User: The target is immunity protein 10 of a polymorphic toxin system from Yoonia maritima: MIANVVSTYAECGASYVSFANDNGQTHYVILSRSDEADAQDHALGLNGLYIEVNEQSNGSYDCLMSVSLDPKGATLAVANIAGTDEQNLLRIDIPPQVSGRAVALDGLRQICRAAGVPVRE

The starting binder is a nanobody: QVQLVESGGGLVQAGGSLRLSCAASGRTASILRMGWFRQAPGKEREFVAVVNVILGLTDYAHSVKGRFTISRDNAKNTVYLQMNSLKPEDTAVYYCAVSRPGLLNIGLNYWGQGTQVTVSS

Structure prediction before any mutation:
């Protein structure tokens, strides 16, 4: 996908990063993590790094395996998420003029580090 | 961990309008979606409207689309439901909901106390 809109947030032990196409937002990736999952969250499997792709029913925890960064953007290796290619890869291209590009990529690095997800550059 | 405070319910004549509010407090930084459900007497609680607070995407139950509008004040972690052209079948207790990360789900939501909306003919 081409991400023309990007966003990131980190405060009070919670963070997210998002990548979306134009204002139509028909294609998007959201990653979200909180540092404090309670006992009920653990019992339900609602802890760790959450990823959601293109629709709210297509989200899961602990399915992001790795991230590769290159000059054009990011490649996400994900398990059990619809919208990947044959190798379970999601490609996100971020045009250089996109506002907040560097901050969003840094947010992606930080959320992956907190979750123990490898990032290759 | 999230507290929801609802207001704005009441009695209104058919064709009238009401605006519901829901303020979220507590651990709000990881909230991905806020929405409204309703429960009429003798019926199951049903979905009404949702907003994705990161992307601004909205969705509505078919029965309310075009009449109800969900919106959010990011600065106050407050969601609103503007209800226009109200019908007697809109009579219900309206509940504000926040999911644990992911999809709004009755079993996984934090709930407000509910506010009664009564539409007289």
């Amino acid at each position: 996908m081409i991400a023309n809109v990007v966003s990131t947030y980190a405060e009070c032990g919670a963070s997210y990063v998002s990548f979306a196409n134009d204002n139509g937002q028909t294609h998007y990736v959201i990653l979200s993590r909180s540092d404090e999952a309670d006992a009920q969250d653990h019992a339900l499997g609602l802890n760790g790094l959450y990823i959601e792709v293109n629709e709210q029913s297509n989200g899961s925890y602990d399915c992001l395996m790795s991230v590769s960064l290159d000059p054009k953007g990011a490649t996400l290796a994900v398990a059990n998420i619809a919208g990947t290619d044959e190798q379970n890869l999601l490609r996100i291209d971020i045009p250089p003029q996109v506002s907040g590009r560097a901050v969003a990529l840094d947010g992606l690095r930080q959320i992956c580090r907190a979750a123990g997800v490898p990032v290759r550059e | 961990q999230v507290q929801l405070v609802e207001s704005g319910g009441g009695l209104v004549q058919a064709g009238g309008s009401l605006r519901l509010s829901c303020a979220a407090s507590g651990r709000t930084a990881s909230i991905l979606r806020m929405g409204w459900f309703r429960q009429a007497p003798g019926k199951e609680r049903e979905f009404v409207a949702v907003v994705n607070v990161i992307l601004g995407l909205t969705d509505y139950a078919h029965s309310v689309k075009g009449r109800f509008t969900i919106s959010r004040d990011n600065a106050k972690n407050t969601v609103y439901l503007q209800m226009n052209s109200l019908k007697p079948e809109d009579t219900a207790v309206y509940y504000c909901a926040v999911s644990r990360p992911g999809l709004l789900n009755i079993g996984l939501n934090y709930w407000g106390q509910g506010t009664q909306v009564t539409v007289s003919s």

Where do they meet?

Reply: On a face of target strands bearing Y16, Y28, I30, Y50, E52 and Y61, bordered by loops and a helix carrying Q40 and D41. The binder's CDR2 lies against target Y16, Y28 and I30, while arginines in CDR1 and CDR3 pair with acidic residues. Numbering is sequential along each chain, with no antibody scheme. All structures and outcomes here are computed, not measured.

User: Does S30T+R33A give better predicted affinity than the starting design?

Reply: No, poorer. In CDR1, S30 only grazes target A14 and S34, but R33 forms a salt bridge with target E52 and a hydrogen bond to Q56. Alanine can make neither, a plausible cost, though the variant has no reliable pose to inspect.

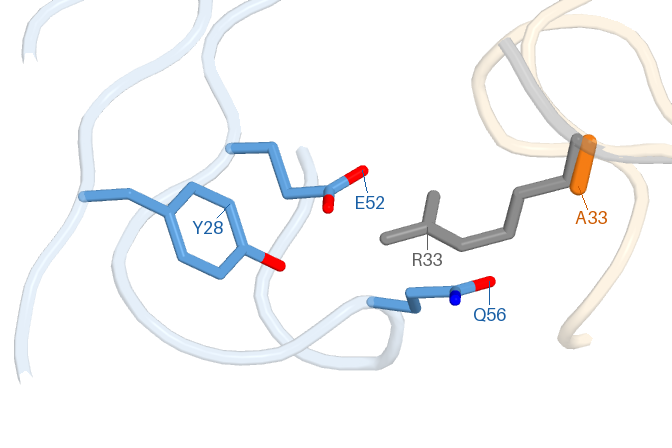
R33A near target Y28, E52 and Q56, with the old side chain gray, the new one orange and target residues blue. Throughout, dashed lines are the polar contacts of just the one model drawn; the text goes by what most predictions agree on, which may be fewer bonds.

User: Is L32S+P101W expected to hurt or help binding?

Reply: Hurt. L32 in CDR1 rests against target Y50, and the backbone of P101 in CDR3 hydrogen-bonds to target Y61. Serine offers less nonpolar surface and tryptophan needs much more room, but with the pose uncertain, either could be responsible.

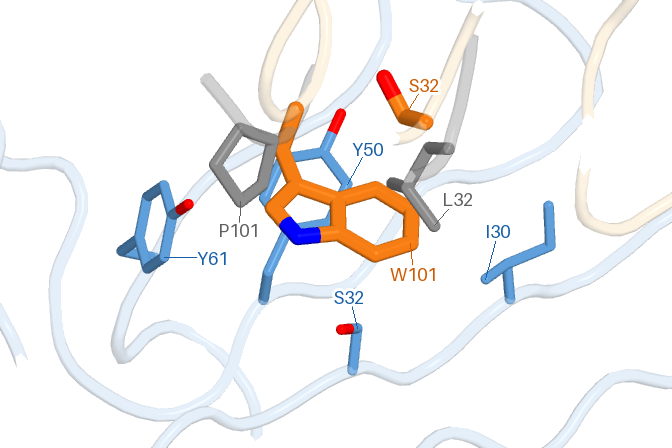
P101W and L32S with target I30, S32, Y50 and Y61.

User: How does S30V+R33S affect the modelled bound state?

Reply: It is destabilised. V30 only skims the target. S33 still hydrogen-bonds to target Q56, but the salt bridge to E52 goes, as does binder R100's bond to target Q40. A neutral polar group seems a poor substitute for arginine's charge and reach.

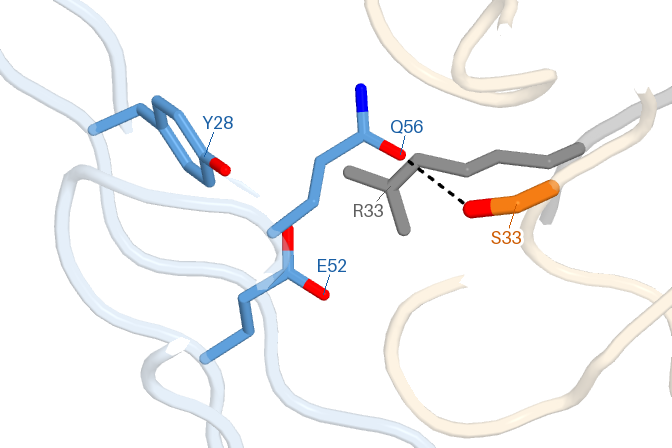
R33S with target Y28, E52 and Q56.

User: Is L55E+L108H predicted to be affinity-enhancing, reducing or neutral?

Reply: Strongly affinity-reducing. L55 in CDR2 covers target Y28 and I30, and L108 in CDR3 meets target L44. No dependable pose emerges, but both edits put polar groups at hydrophobic contacts, and burying glutamate is generally costly.

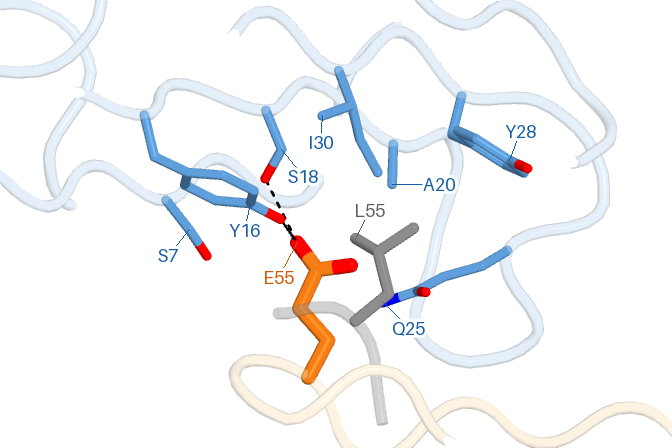
L55E with target residues including Y16, Y28 and I30.

User: Is the L32G+I54Q variant predicted to bind more strongly?

Reply: No, much more weakly. L32 and CDR2's I54 lie against target Y50 and Y16, respectively. Glycine removes one side chain and glutamine makes the other polar, probably sacrificing packing on these rings. The new pose is too uncertain to confirm that.

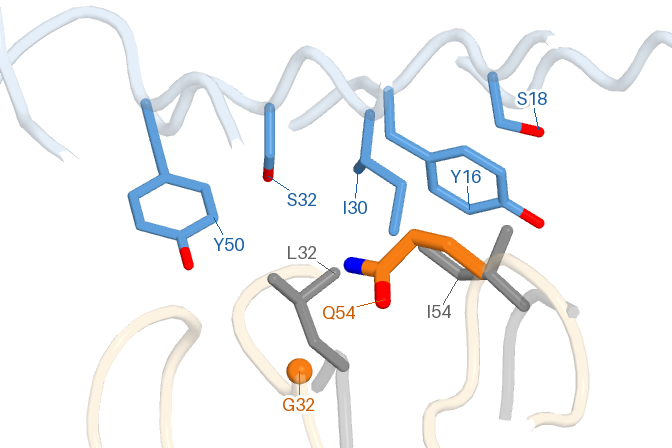
I54Q and L32G with target residues including Y16, I30 and Y50.

User: Does S30T+P101V improve predicted affinity?

Reply: No, it is about equal. T30 settles against target A14, and V101 trades proline's backbone bond for packing on target L46, Y50 and Y61. Gains and losses may cancel, and the starting sequence remains the working design. Tolerance of S30T here points to R33A as the earlier pair's problem.

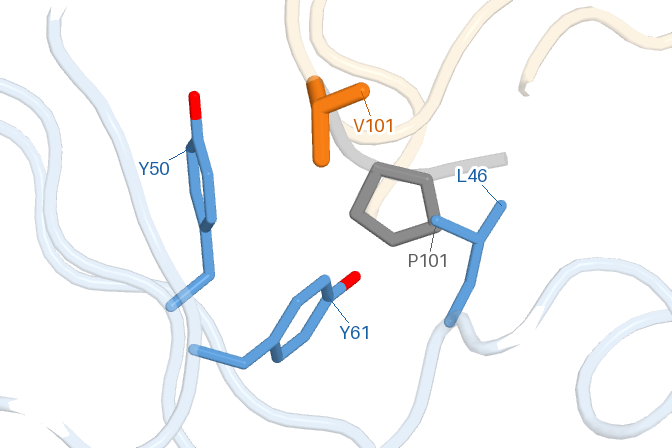
P101V with target L46, Y50 and Y61.

User: Should N52S+P101I hurt or help, by the predictions?

Reply: It hurts. N52 in CDR2 has only glancing contact with target I30 and E52. Isoleucine may be too large at binder position 101, where valine fits, or N52 may support its own loop. Without a trustworthy pose, this stays open.

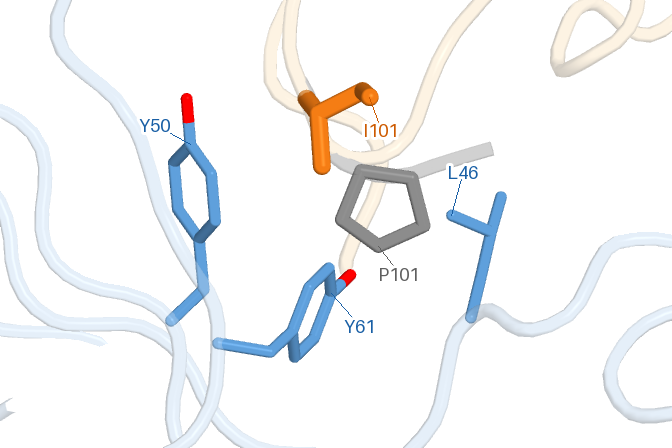
P101I with target L46, Y50 and Y61.

User: What does R100L+L103I do to the computed bound state?

Reply: It is destabilised. In CDR3, R100 hydrogen-bonds to target Q40, pairs with D41 and leans on L46. Leucine only brushes D41 and Y61, while binder position 103 makes light contact either way. Losing the polar bonds to the target helix is the likelier cause.

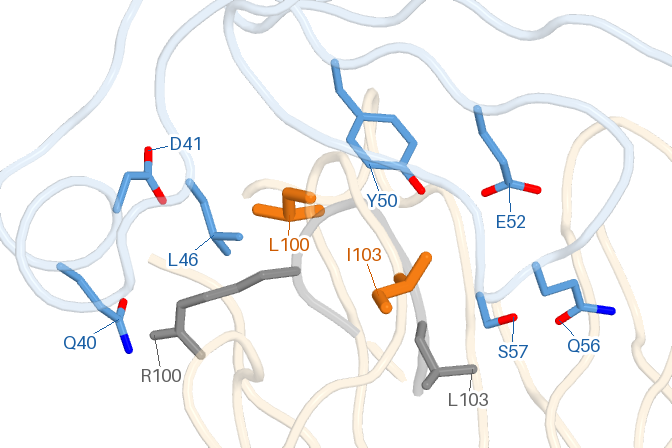
R100L and L103I with target residues including Q40, D41, L46 and Q56.

User: Which predicted category fits S30R+L55I?

Reply: Affinity-enhancing, and it becomes the working design. Where serine hardly reaches the target, R30 lies along S34, forms a salt bridge with D41 and hydrogen-bonds to Y61 and the L46 backbone. I55 keeps leucine's contacts with target Y28 and I30, and binder R33 switches its hydrogen bond from target Q56 to Y28. The arginine's new network suggests an explanation, though the edits are not separated.

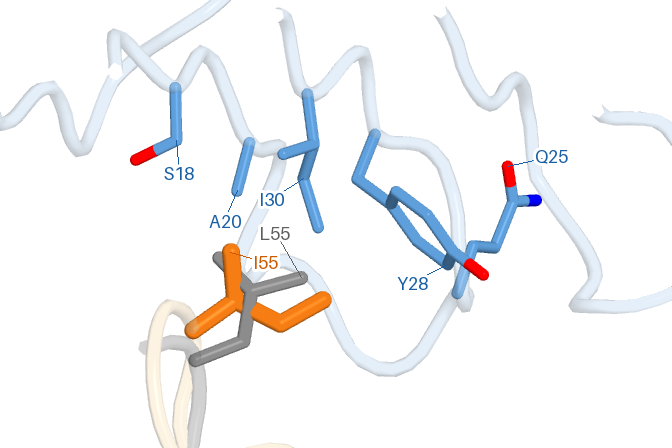
L55I with target residues including Q25, Y28 and I30.

User: Is R27N+S99N predicted to bind more strongly than that?

Reply: No, more weakly. R27 in CDR1 forms a salt bridge with target E36, whereas the shorter, neutral asparagine finds no lasting contact. Position 99 in CDR3 just grazes target Q56 either way, so the lost charge pair is the likelier reason.

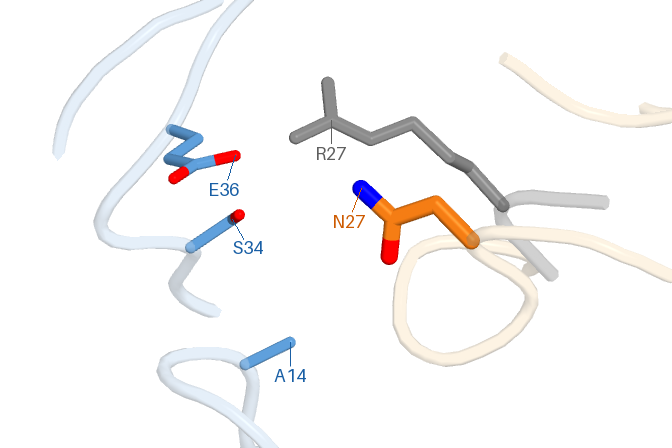
R27N with target A14, S34 and E36.

User: Does N105F+I106E give better predicted affinity than the working design?

Reply: Yes, better, and both edits are kept. Neither old CDR3 residue holds a steady contact. Now the backbone of F105 hydrogen-bonds to target Q56, which E106 lightly touches. The phenyl ring has no evident partner on the target, so the benefit may come from loop shape.

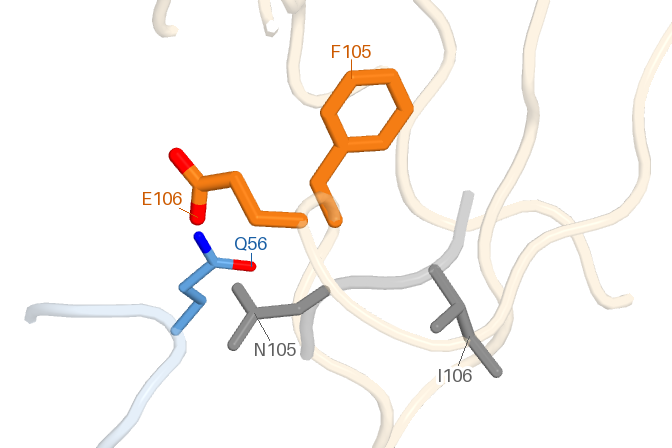
N105F and I106E near target Q56, with the old binder laid onto the new pose.

User: Is R100Q+L104I expected to hurt or help?

Reply: Neither, so it is not carried forward. Q100 gives up salt bridges to target D38 and D41 and the bond to Q40, but hydrogen-bonds to D41 and rests on L46. I104 in CDR3 meets target Q56 and S57 as leucine does. New bonds from the backbone of binder A29 and I31 to target Y16 may offset any loss.

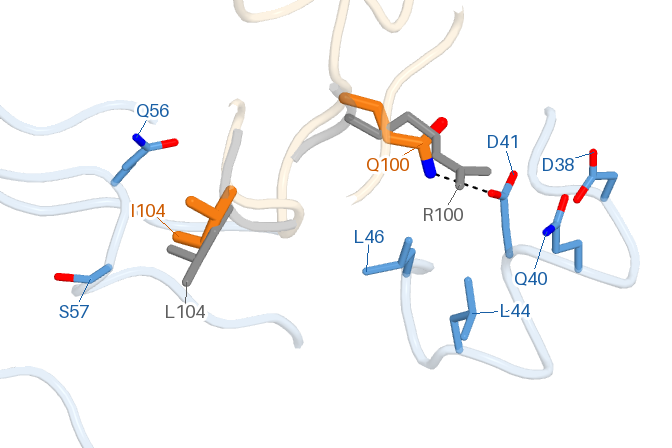
R100Q and L104I with target residues including D38, D41, L46, Q56 and S57.

User: How does the modelled bound state respond to I55L+G102K?

Reply: It is greatly destabilised. L55 restores the original residue and still covers target Y28 and I30. G102 in CDR3 sits close to target L46, Y50 and Y61, and lysine now presses on Y61. Binder R33 and F105 lose their bonds to target Y28 and Q56, respectively, suggesting that the added bulk shifts the loops.

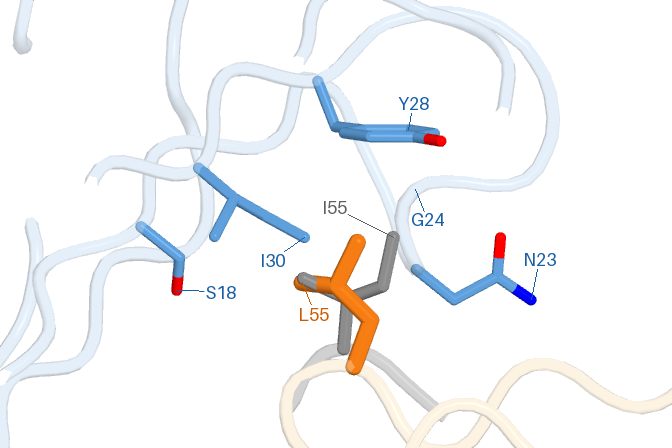
I55L with target residues including S18, Y28 and I30.

User: Where does L104I+N109D fall in predicted affinity?

Reply: It is affinity-enhancing and becomes the working design. I104 keeps the contacts with target Q56 and S57, and CDR3 position 109 has no stable contact before or after, so local contacts do not explain the gain. The backbone of binder A29, R30 and I31 now hydrogen-bonds to target Y16. Similar bonds appear with R100Q+L104I, hinting at an indirect effect of isoleucine.

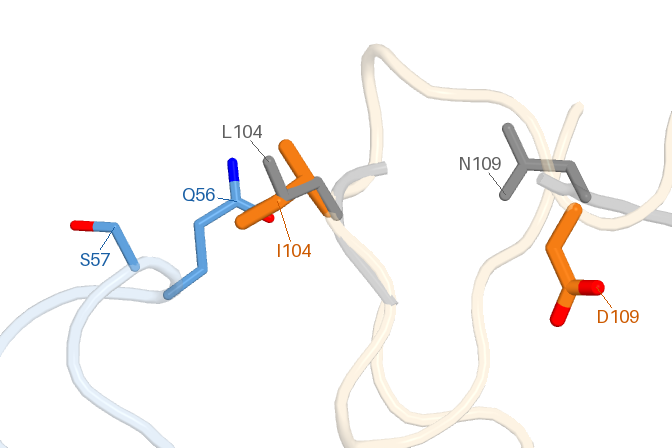
L104I and N109D with target Q56 and S57.

User: Is R100Q+L103I predicted to bind more strongly?

Reply: No, it appears comparable, and the working design stays. Q100 again replaces the salt bridge to target D41 with a hydrogen bond, and I103 meets target L46 as leucine does. Set against R100L+L103I, on an earlier background, this suggests binder position 100 needs a polar group more than a charge.

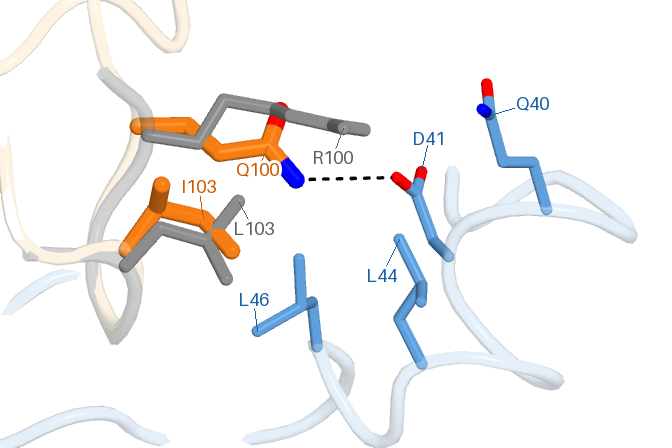
R100Q and L103I with target Q40, D41, L44 and L46.

User: Does I54L+G102V raise predicted affinity?

Reply: No, it is far poorer. L54 preserves the contact with target Y16, and V102 adds packing on target L46 and Y61. Yet binder R33 loses its bond to target Y28, and F105 and E106 lose theirs to target Q56. Again, a side chain at binder position 102 may displace its neighbours.

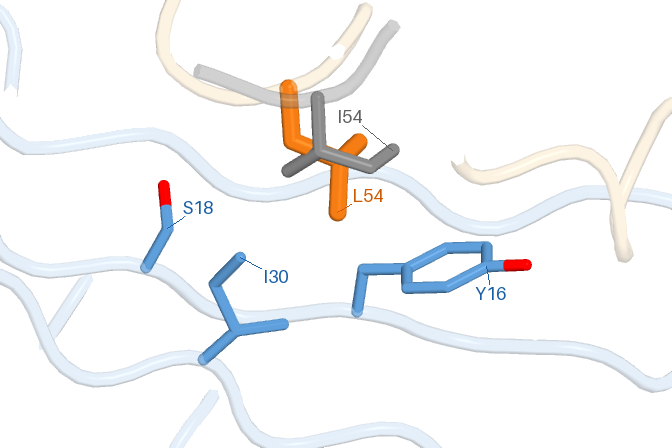
I54L with target Y16, S18 and I30.

User: Does R30L+G102I hurt or help modelled binding?

Reply: It hurts greatly. L30 still touches target S34 but cannot make arginine's polar bonds to D41, L46 and Y61, and CDR1's backbone bonds to target Y16 disappear. I102 nestles against target L46, Y50 and Y61 without making up the difference. Either edit could contribute.

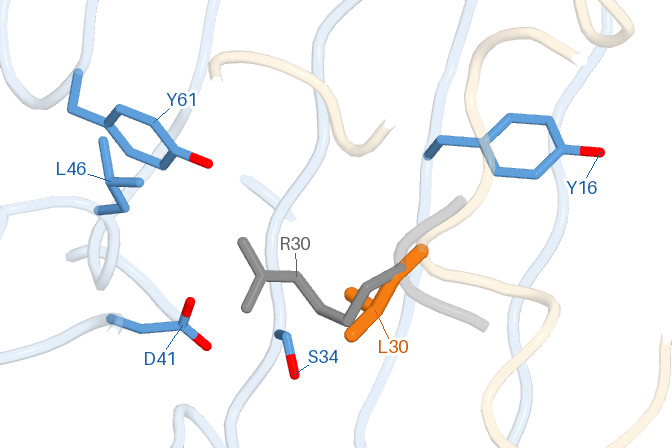
R30L with target Y16, S34, D41, L46 and Y61.

User: What is the predicted impact of I55F+P101A on the bound state?

Reply: It is greatly destabilised. F55 spreads beyond target Y28 and I30 to S18, A20 and N23. A101 touches target Y50 and Y61 but lacks proline's contact with Y16 and backbone bond to Y61. CDR1's bonds to target Y16 also vanish. The larger ring may shift the binder, or losing proline may loosen CDR3.

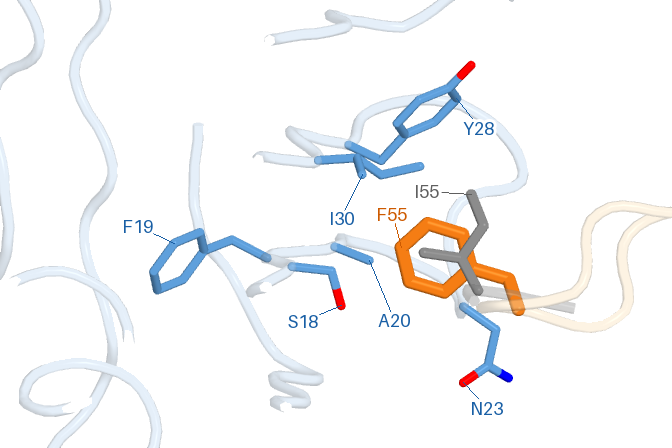
I55F with target residues including S18, A20, N23, Y28 and I30.

User: Which design is best overall?

Reply: The one carrying S30R+L55I+L104I+N105F+I106E+N109D. It is predicted to bind far better than the start, with a confidently modelled interface.

Its sequence is: QVQLVESGGGLVQAGGSLRLSCAASGRTARILRMGWFRQAPGKEREFVAVVNVIIGLTDYAHSVKGRFTISRDNAKNTVYLQMNSLKPEDTAVYYCAVSRPGLIFEGLDYWGQGTQVTVSS

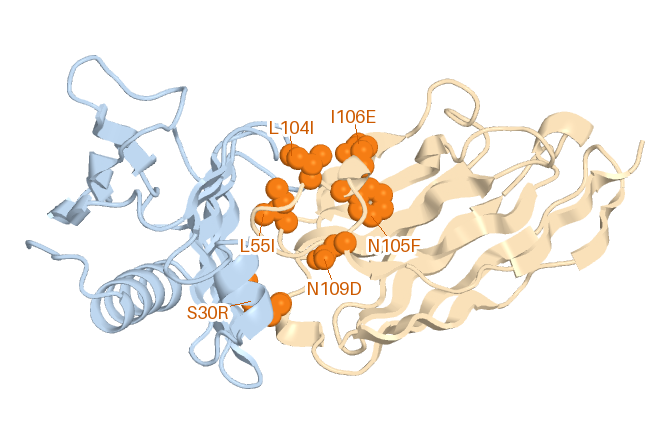
The whole final complex, with the target pale blue, the binder pale orange and side chains that differ from the start as orange spheres.

User: What does this target want from a binder?

Reply: The predictions favor arginines in CDR1: R27 by target E36, D38 and D41, R30 reaching target D41 and Y61, and R33 pairing with target E52. Binder position 100 suits arginine or glutamine, either able to bond to target D41.

They also favor aliphatic side chains at binder positions 54 and 55, over target Y16, Y28 and I30, and proline, or perhaps valine, at 101 against target Y50 and Y61. Loop placement seems to matter too, with the CDR1 backbone bonded to target Y16 and binder residues 104 to 106 gathered around target Q56.

The predictions argue against removing the CDR1 arginines, putting polar groups on the hydrophobic patch, enlarging binder position 55 to a ring, or replacing G102, where lysine, valine and isoleucine all accompany large losses despite added packing. Because the edits come in pairs, these preferences for single positions remain inferences.